The antibody Fv in this study covered a mixed surface on a bacterial MaoC-like domain-containing protein, where methionine and phenylalanine side chains lay beside charged loops and a short stretch of strand. Nothing was tested at the bench: all structures and changes in binding were computed.

Target sequence: MNGMSKQVYYEDIQIGYTLPVLIKHPTPRQLVMWAGASGEFSEMHYDKDFALRMGFPGIIVHGMLMASFLAQLITNWMGECGNLKKIKTVNRQFVLVDQEIYCNGKVIEKYEKDNEHLIKFEIWVEDQKRERCVTGEAIVSLTSQEMN

Starting Fv: VH: QVQLQQSDAELVKPGASVKISCKASGYSFTEFAMHWVKQKPEQGLEWIGYIDPEDGEAKYNEKFKGKATLTADKSSSTAYMQLNSLTSEDSAVYFCKMDDFLYWGQGTTLTVSS VL: DIVMTQSQKFMSTSLGNRVSVTCKASQNVGSELAWFQQKPGQSPKTLIYSANTRFSGVPDRFTGSGSGTDFTLTINNVQSEDLAEYFCQQNYDYPLTFGGGTKLEIK

Here is the predicted structure of the unmutated complex.
Amino acid sequence: MNGMSKQVYYEDIQIGYTLPVLIKHPTPRQLVMWAGASGEFSEMHYDKDFALRMGFPGIIVHGMLMASFLAQLITNWMGECGNLKKIKTVNRQFVLVDQEIYCNGKVIEKYEKDNEHLIKFEIWVEDQKRERCVTGEAIVSLTSQEMN
Amino acid sequence: QVQLQQSDAELVKPGASVKISCKASGYSFTEFAMHWVKQKPEQGLEWIGYIDPEDGEAKYNEKFKGKATLTADKSSSTAYMQLNSLTSEDSAVYFCKMDDFLYWGQGTTLTVSS
Amino acid sequence: DIVMTQSQKFMSTSLGNRVSVTCKASQNVGSELAWFQQKPGQSPKTLIYSANTRFSGVPDRFTGSGSGTDFTLTINNVQSEDLAEYFCQQNYDYPLTFGGGTKLEIK
């Protein structure tokens, strides 16, 4: 099985469906890798003394790295024929590096537009206290099973 | 250090518009939403909304939709709140606030008077 | 909207005493609660976030406790500079909402 996954079809999905939780543990090394790839070199993500001077209790995770985990949550689920159309997130709270976080999604809308079969998700990242540190929405197009 | 520097106090007439600025320094401006809060004398605090400086999208308290317009300028690290069709009920101190709870600006007093 | 209630509008105490400021949410907000201090003529300053975590530079005589719907800010060894109004805020859901405030007077 060369990474092939079962395709998720539009007709299979109901409003209220919850995605399998994606568990992440961002490390200082991952933050360095993200900074290099994204160009986000704000010192609060790698310089502890700087983060402390800013008023954080330590190094914090990039907001866009957490958004990328939410994108992964969806793309892991939707399969190769799905297409992530839009993802929008809001950083509500910081997340400290080396903390376990939980990426979640729930279907809130299902509709068709411009010959596409669209699913809208509510998405969020929770910390170990189950506080929602990132919230947002995503839109996915899926293949229809009703082809003959 | 994180600093949110707001524009000076305003004295305006009813019906006018005003634009209050909040200049951020000491952090990556686009990484945190900028919130706005209203405080009237001897009354509580009211959340107006936030602007996401990354993409310019705003979320509003329903009470302030049509009253407030939130914008941000990445190049100057400055958030703005425009208040339209001013009445005496808009007289208050207005604060910008980094994120849900982190840092507050010094406040901008708006007085709407005939 | 989530209603935040601070039932004590005014509290009076003496230097060195311990006071507790309470805040009640109309629904479960987990630990998503912050406390702010506003001294006369100043902007609010963050004291506590996540119900019980002190913000940078806040003296350890300030402590937060509670979860769900009932929250407490405790000030041990009250100092003269603690003359202020104290507000709670929930950040569980939008709109963000604040308690009505508790004014602390020091005799």

Antibody residues are marked HC (heavy chain) or LC (light chain) and numbered sequentially along each chain; unmarked residues belong to the target. Each variant was compared with the parent sequence, the best design up to that point.

## Variant 1: HC Y27K

With HC Y27K in place, predicted binding stayed about level. The CDR-H1 tyrosine had rested against M54, whereas lysine formed a salt bridge with E43. HC Y103 took up packing on M54, but HC D100 lost its salt bridge to R92. Gains and losses may have cancelled, and the parent was retained.

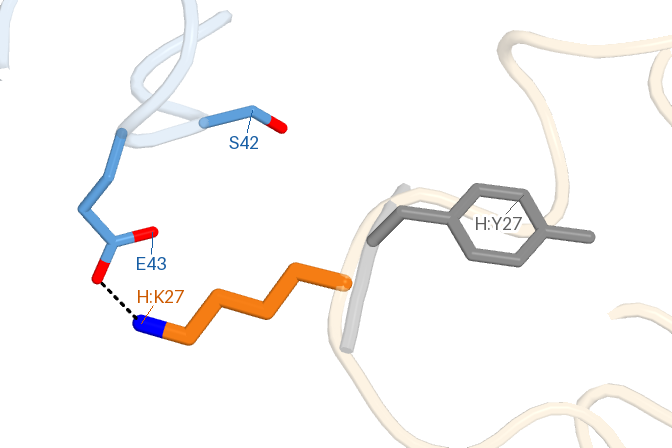
HC Y27K near target S42 and E43, with the old binder laid onto the new pose; the old side chain is gray, the new one orange and the target residues blue. Here and below, any dashes link polar atoms that lie close in one sampled model; the text counts only contacts that most of the models share.

## Variant 2: LC Y94F + LC L96R

In the LC Y94F + LC L96R variant, modelled recognition was far poorer than in the parent. In CDR-L3, LC Y94 had packed against R92 and hydrogen-bonded to it, while LC L96 only grazed it. No reliable pose emerged. Removing the hydroxyl and adding a positive charge near an arginine were both plausible liabilities.

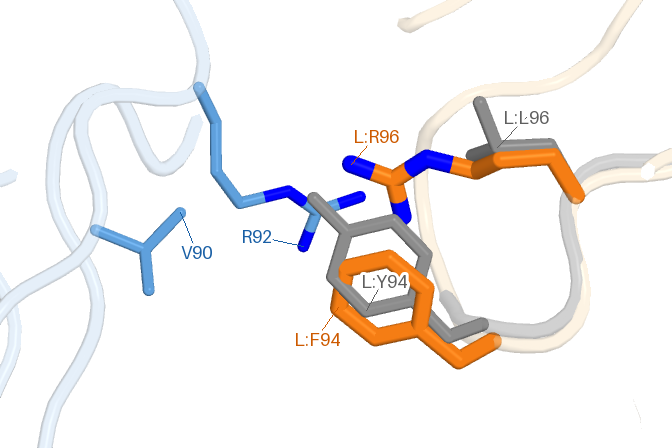
LC Y94F + LC L96R beside target V90 and R92, with the variant laid onto the earlier pose.

## Variant 3: LC N91M

Computational assessment placed LC N91M about level with the parent. This CDR-L3 position bonded to R92 through its own backbone, which methionine did equally, probably explaining the tolerance. The substitution was not kept.

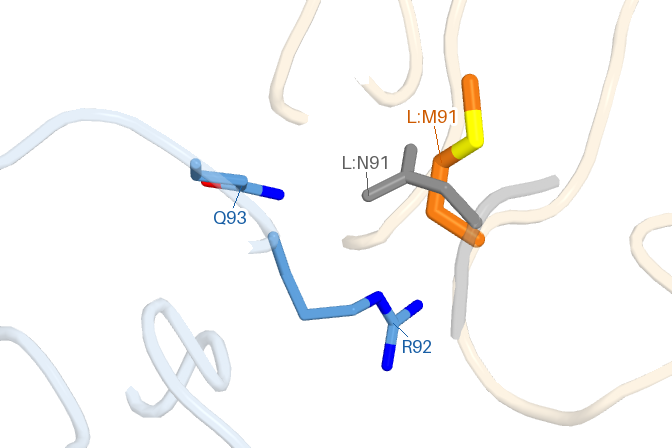
LC N91M beside target R92 and Q93.

## Variant 4: HC D52W + LC S50D

For HC D52W + LC S50D, the predicted verdict was strongly unfavorable. HC D52 in CDR-H2 had formed a salt bridge with K88, and LC S50 in CDR-L2 had hydrogen-bonded to K129 and E131. The variant could not be placed reliably. Tryptophan could not supply the ion pair, and aspartate may have repelled E131, but their effects were not separated.

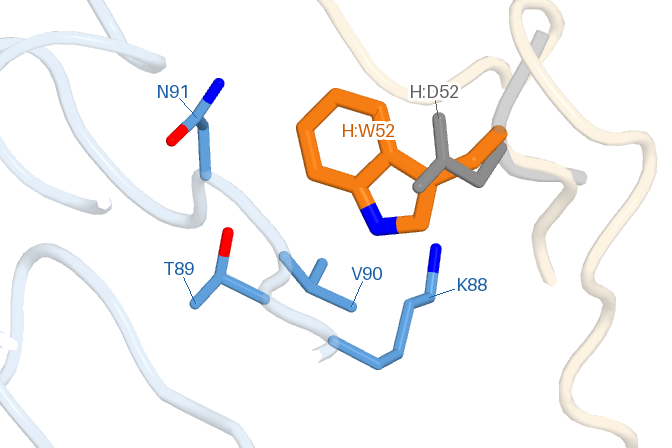
HC D52W near target K88, T89, V90 and N91, with the variant laid onto the earlier pose.

## Variant 5: HC E31T

HC E31T was predicted to undermine the interaction. The CDR-H1 glutamate had lain against M44, hydrogen-bonded to H45 and used its backbone to bond to N91. Threonine gave no trustworthy pose; it may have been too short to reach the same partners.

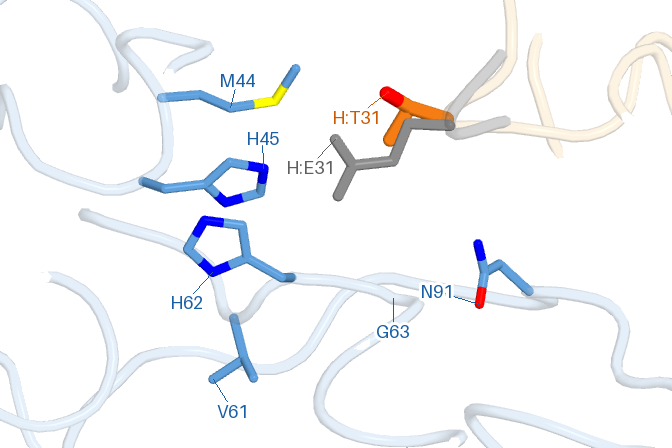
HC E31T with target M44, H45, V61, H62, G63 and N91.

## Variant 6: HC A33P + HC D100E

With HC A33P + HC D100E in place, predicted binding rose. In CDR-H1, alanine had made no steady contact, while proline brushed V90 and N91. In CDR-H3, the longer glutamate preserved the packing and salt bridge with R92. HC Y103 and LC S56 also gained hydrogen bonds to the backbone of R53 and L52, respectively. Loop stiffening or extra reach could have helped, and the pair entered the parent sequence together.

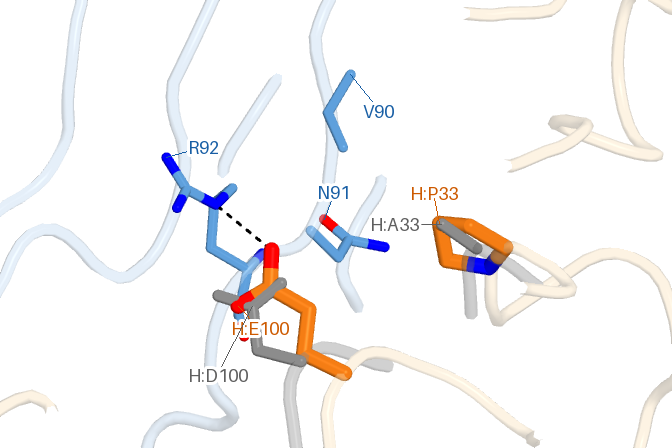
HC A33P + HC D100E beside target V90, N91 and R92.

## Variant 7: LC E32D + LC Y94E

In the LC E32D + LC Y94E variant, computed recognition fell far below the new parent's. LC E32 in CDR-L1 had packed against E131, and LC Y94 against R92. No dependable pose was found. Although glutamate might seem a natural partner for arginine, this second loss involving LC Y94 hinted that the tyrosine mattered, without isolating it.

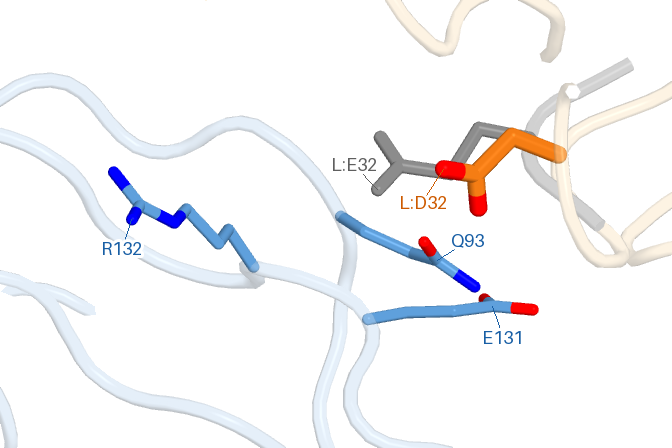
LC E32D near target Q93, E131 and R132.

## Variant 8: LC F55L

Modelling placed LC F55L above the parent. The CDR-L2 phenylalanine had packed on G55, whereas leucine only skimmed G55 and F94. Nearby, LC Y49 gained packing on Q93, LC S50 a hydrogen bond to K129, and LC S56 packing on L52, although LC S31 lost its bond to E131. The smaller residue may have let its neighbors settle closer. It was carried forward.

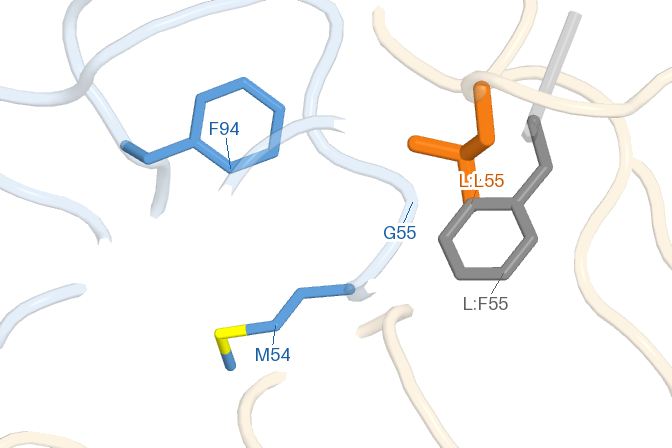
LC F55L beside target M54, G55 and F94.

## Variant 9: HC D99G + HC L102I

For HC D99G + HC L102I, the computed verdict was favorable. In CDR-H3, aspartate had only grazed N91 and R92, and glycine made no steady contact. Isoleucine kept leucine's packing on F56 and added F94. HC F32 shifted from M44 toward I60 and F94, while HC E31 lost its bond to H45. Better hydrophobic packing seemed a likely benefit, and both substitutions joined the parent sequence.

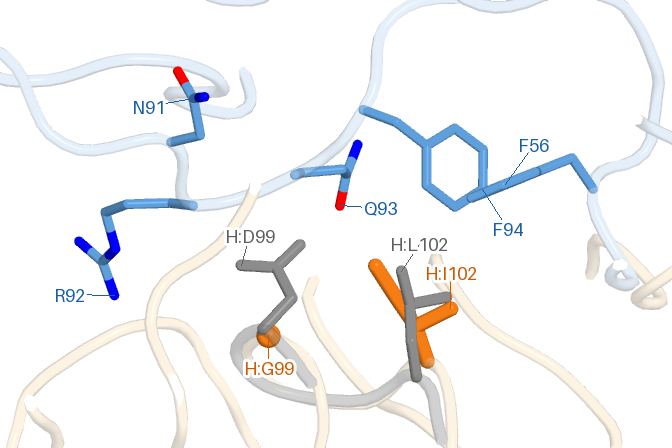
HC D99G + HC L102I with target F56, N91, R92, Q93 and F94.

## Variant 10: HC E31G + LC N52Y

HC E31G + LC N52Y severely weakened the modelled interaction. Glycine kept the backbone bond to N91 but gave up glutamate's packing on M44 and its hydrogen bond to the G63 backbone. In CDR-L2, tyrosine replaced a hydrogen bond to K129 with packing, and LC S50 lost its backbone bond to that lysine. Either side could have contributed.

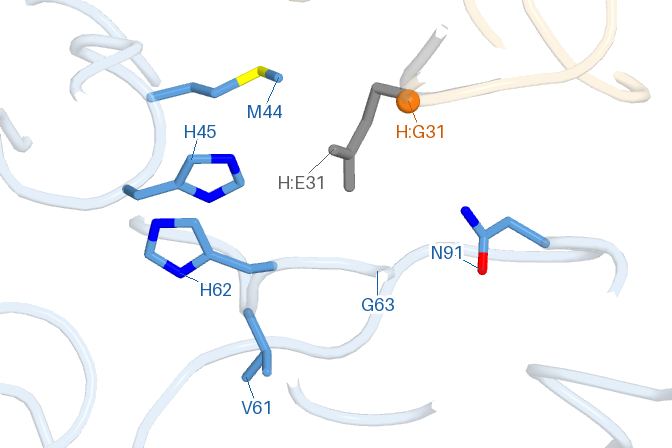
HC E31G with target M44, H45, V61, H62, G63 and N91.

## Variant 11: HC E100F

With HC E100F in place, predicted binding fell. Phenylalanine spread across N91, R92, Q93 and F94 but could not form the salt bridge to R92. HC F32 also lost F94, and HC F101 lost Q93. The ring's broader contact apparently did not repay the missing charge and disturbed packing.

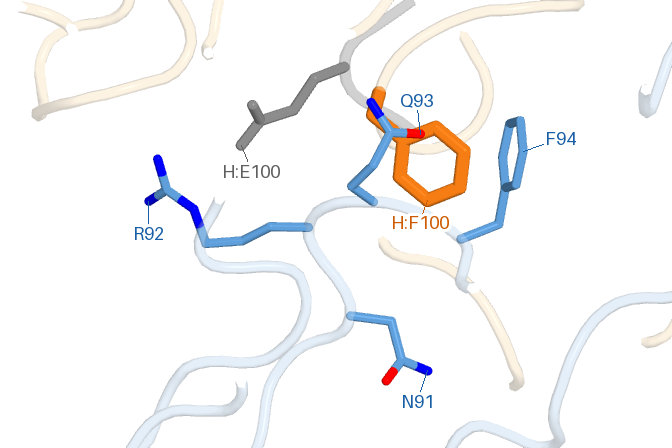
HC E100F against target N91, R92, Q93 and F94.

## Variant 12: HC S28T + LC L55F

In the HC S28T + LC L55F variant, modelled recognition roughly equalled the parent's. The CDR-H1 serine had only brushed the target, while threonine packed against and hydrogen-bonded to E40. The restored LC phenylalanine kept G55 and added F94. Threonine may have offset the loss of leucine's earlier advantage, but the contacts did not settle this. The parent stood.

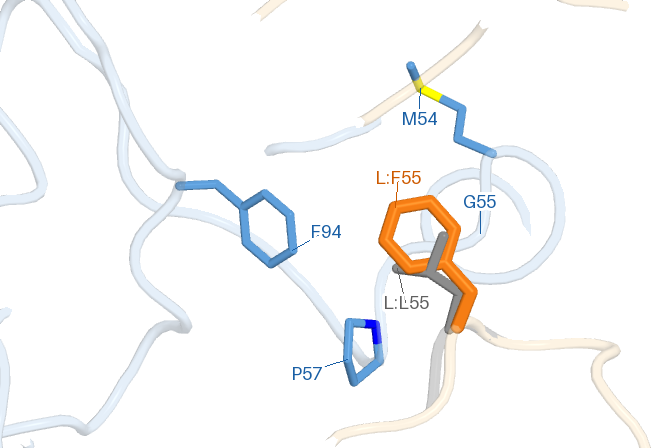
LC L55F with target M54, G55, P57 and F94.

## Variant 13: HC Y27L + HC E100F

The calculations put HC Y27L + HC E100F below the parent. Leucine preserved tyrosine's packing on M44. Phenylalanine again traded the R92 salt bridge for wider contact, and both HC F32 and HC I102 lost F94. Since HC E100F had been unfavorable alone, it was the likelier cause.

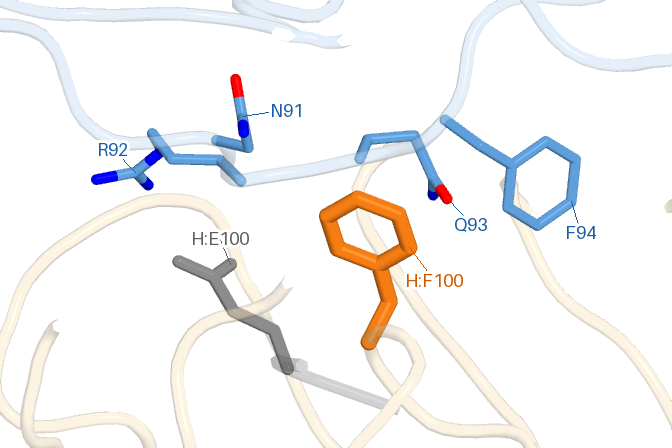
HC E100F near target N91, R92, Q93 and F94, with the old binder laid onto the new pose.

## Variant 14: HC F32V + LC S56Y

For HC F32V + LC S56Y, the predicted verdict was strongly unfavorable. HC F32 in CDR-H1 had packed on F56, I60, N91 and F94; valine held none of them. In CDR-L2, tyrosine retained the contacts with G55 and packing on L52 but lost serine's hydrogen bond to the L52 backbone. Losing the ring looked costly, though it was not tested alone.

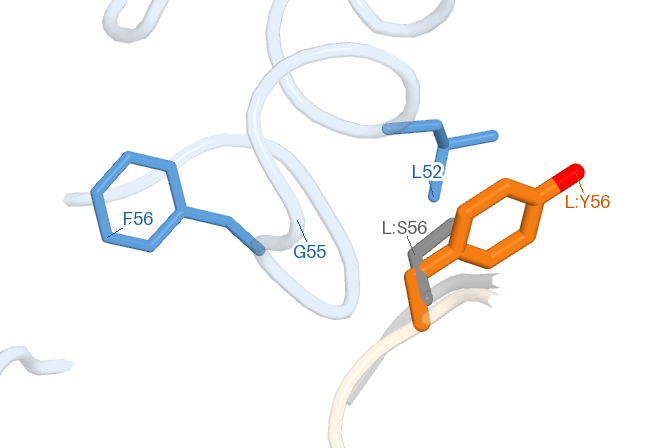
LC S56Y beside target L52, G55 and F56.

## Variant 15: HC F32D + LC S50G

HC F32D + LC S50G undermined the computed interaction. Aspartate, poorly suited to the largely hydrophobic patch that phenylalanine had covered, only grazed N91. Glycine kept the backbone bond to K129 but lacked serine's side-chain bonds to K129 and E131. Both losses may have counted.

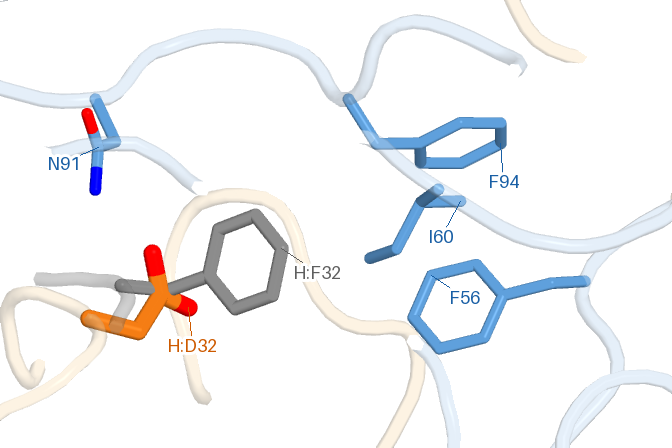
HC F32D with target F56, I60, N91 and F94.

## Variant 16: HC I102K

With HC I102K in place, predicted binding fell sharply. Lysine abandoned isoleucine's packing on F56 and F94, lying against G55 and hydrogen-bonding to the M54 backbone instead. HC F32 also lost I60 and F94. This single substitution suggested that a new polar bond could not replace the hydrophobic cluster.

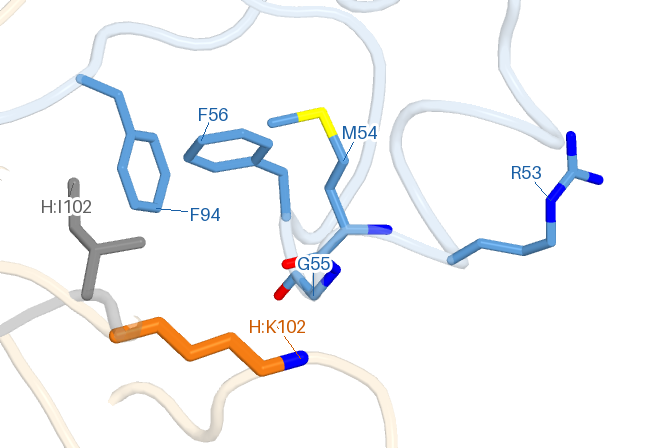
HC I102K with target R53, M54, G55, F56 and F94.

## Variant 17: HC Y50K

In the HC Y50K variant, modelled recognition was poorer than in the parent. The CDR-H2 tyrosine had packed on V90, which lysine scarcely reached. LC Y94 also lost its hold on R92, although LC E32 gained a salt bridge there. The ring probably suited the nonpolar valine better and may have supported neighboring contacts.

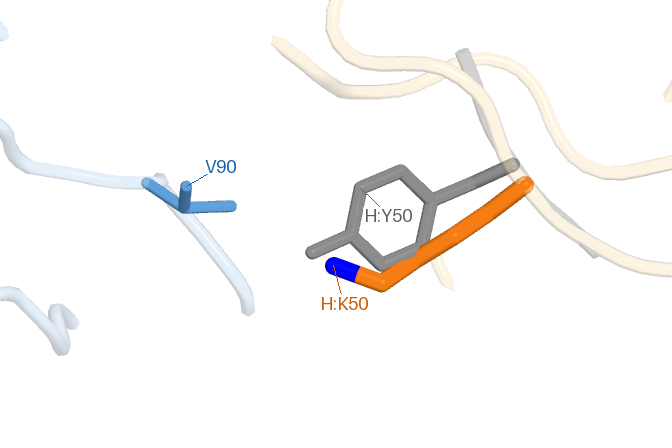
HC Y50K beside target V90.

## What the predictions favor

The best design was variant 9, carrying HC A33P + HC D99G + HC D100E + HC L102I + LC F55L. It had a confidently modelled interface and was predicted to bind far better than the starting Fv.

Final Fv: VH: QVQLQQSDAELVKPGASVKISCKASGYSFTEFPMHWVKQKPEQGLEWIGYIDPEDGEAKYNEKFKGKATLTADKSSSTAYMQLNSLTSEDSAVYFCKMGEFIYWGQGTTLTVSS VL: DIVMTQSQKFMSTSLGNRVSVTCKASQNVGSELAWFQQKPGQSPKTLIYSANTRLSGVPDRFTGSGSGTDFTLTINNVQSEDLAEYFCQQNYDYPLTFGGGTKLEIK

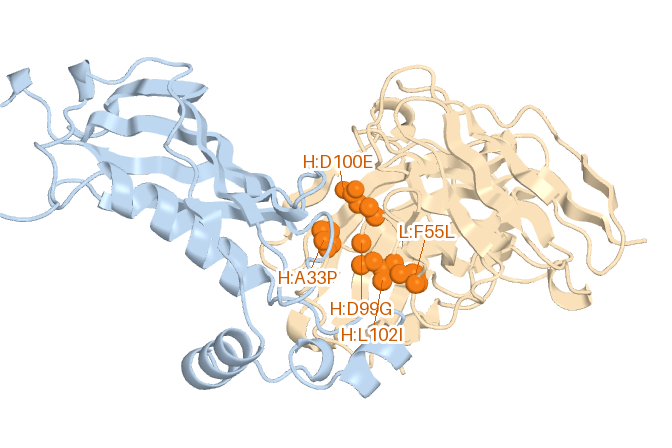
The final complex, with the target pale blue, the binder pale orange and side chains that differ from the start as orange spheres.

The predictions favored hydrophobic cover for F56, I60 and F94, supplied by isoleucine at HC 102 and, on less direct evidence, phenylalanine at HC 32. Around the strand and adjoining loop, they favored tyrosine at HC 50 against V90, glutamate at HC 100 against R92, and glutamate at HC 31 reaching M44 and the G63 backbone. Leucine at LC 55 was preferred when tested alone.

Paired substitutions more tentatively supported keeping HC D52 opposite K88, LC Y94 against R92, and small hydrogen-bonding residues at LC 50, 52 and 56. HC 27 and LC 91 tolerated change. The moves to avoid were putting charge into the hydrophobic cluster, shortening HC E31, and trading the acid at HC 100 for a bulky ring.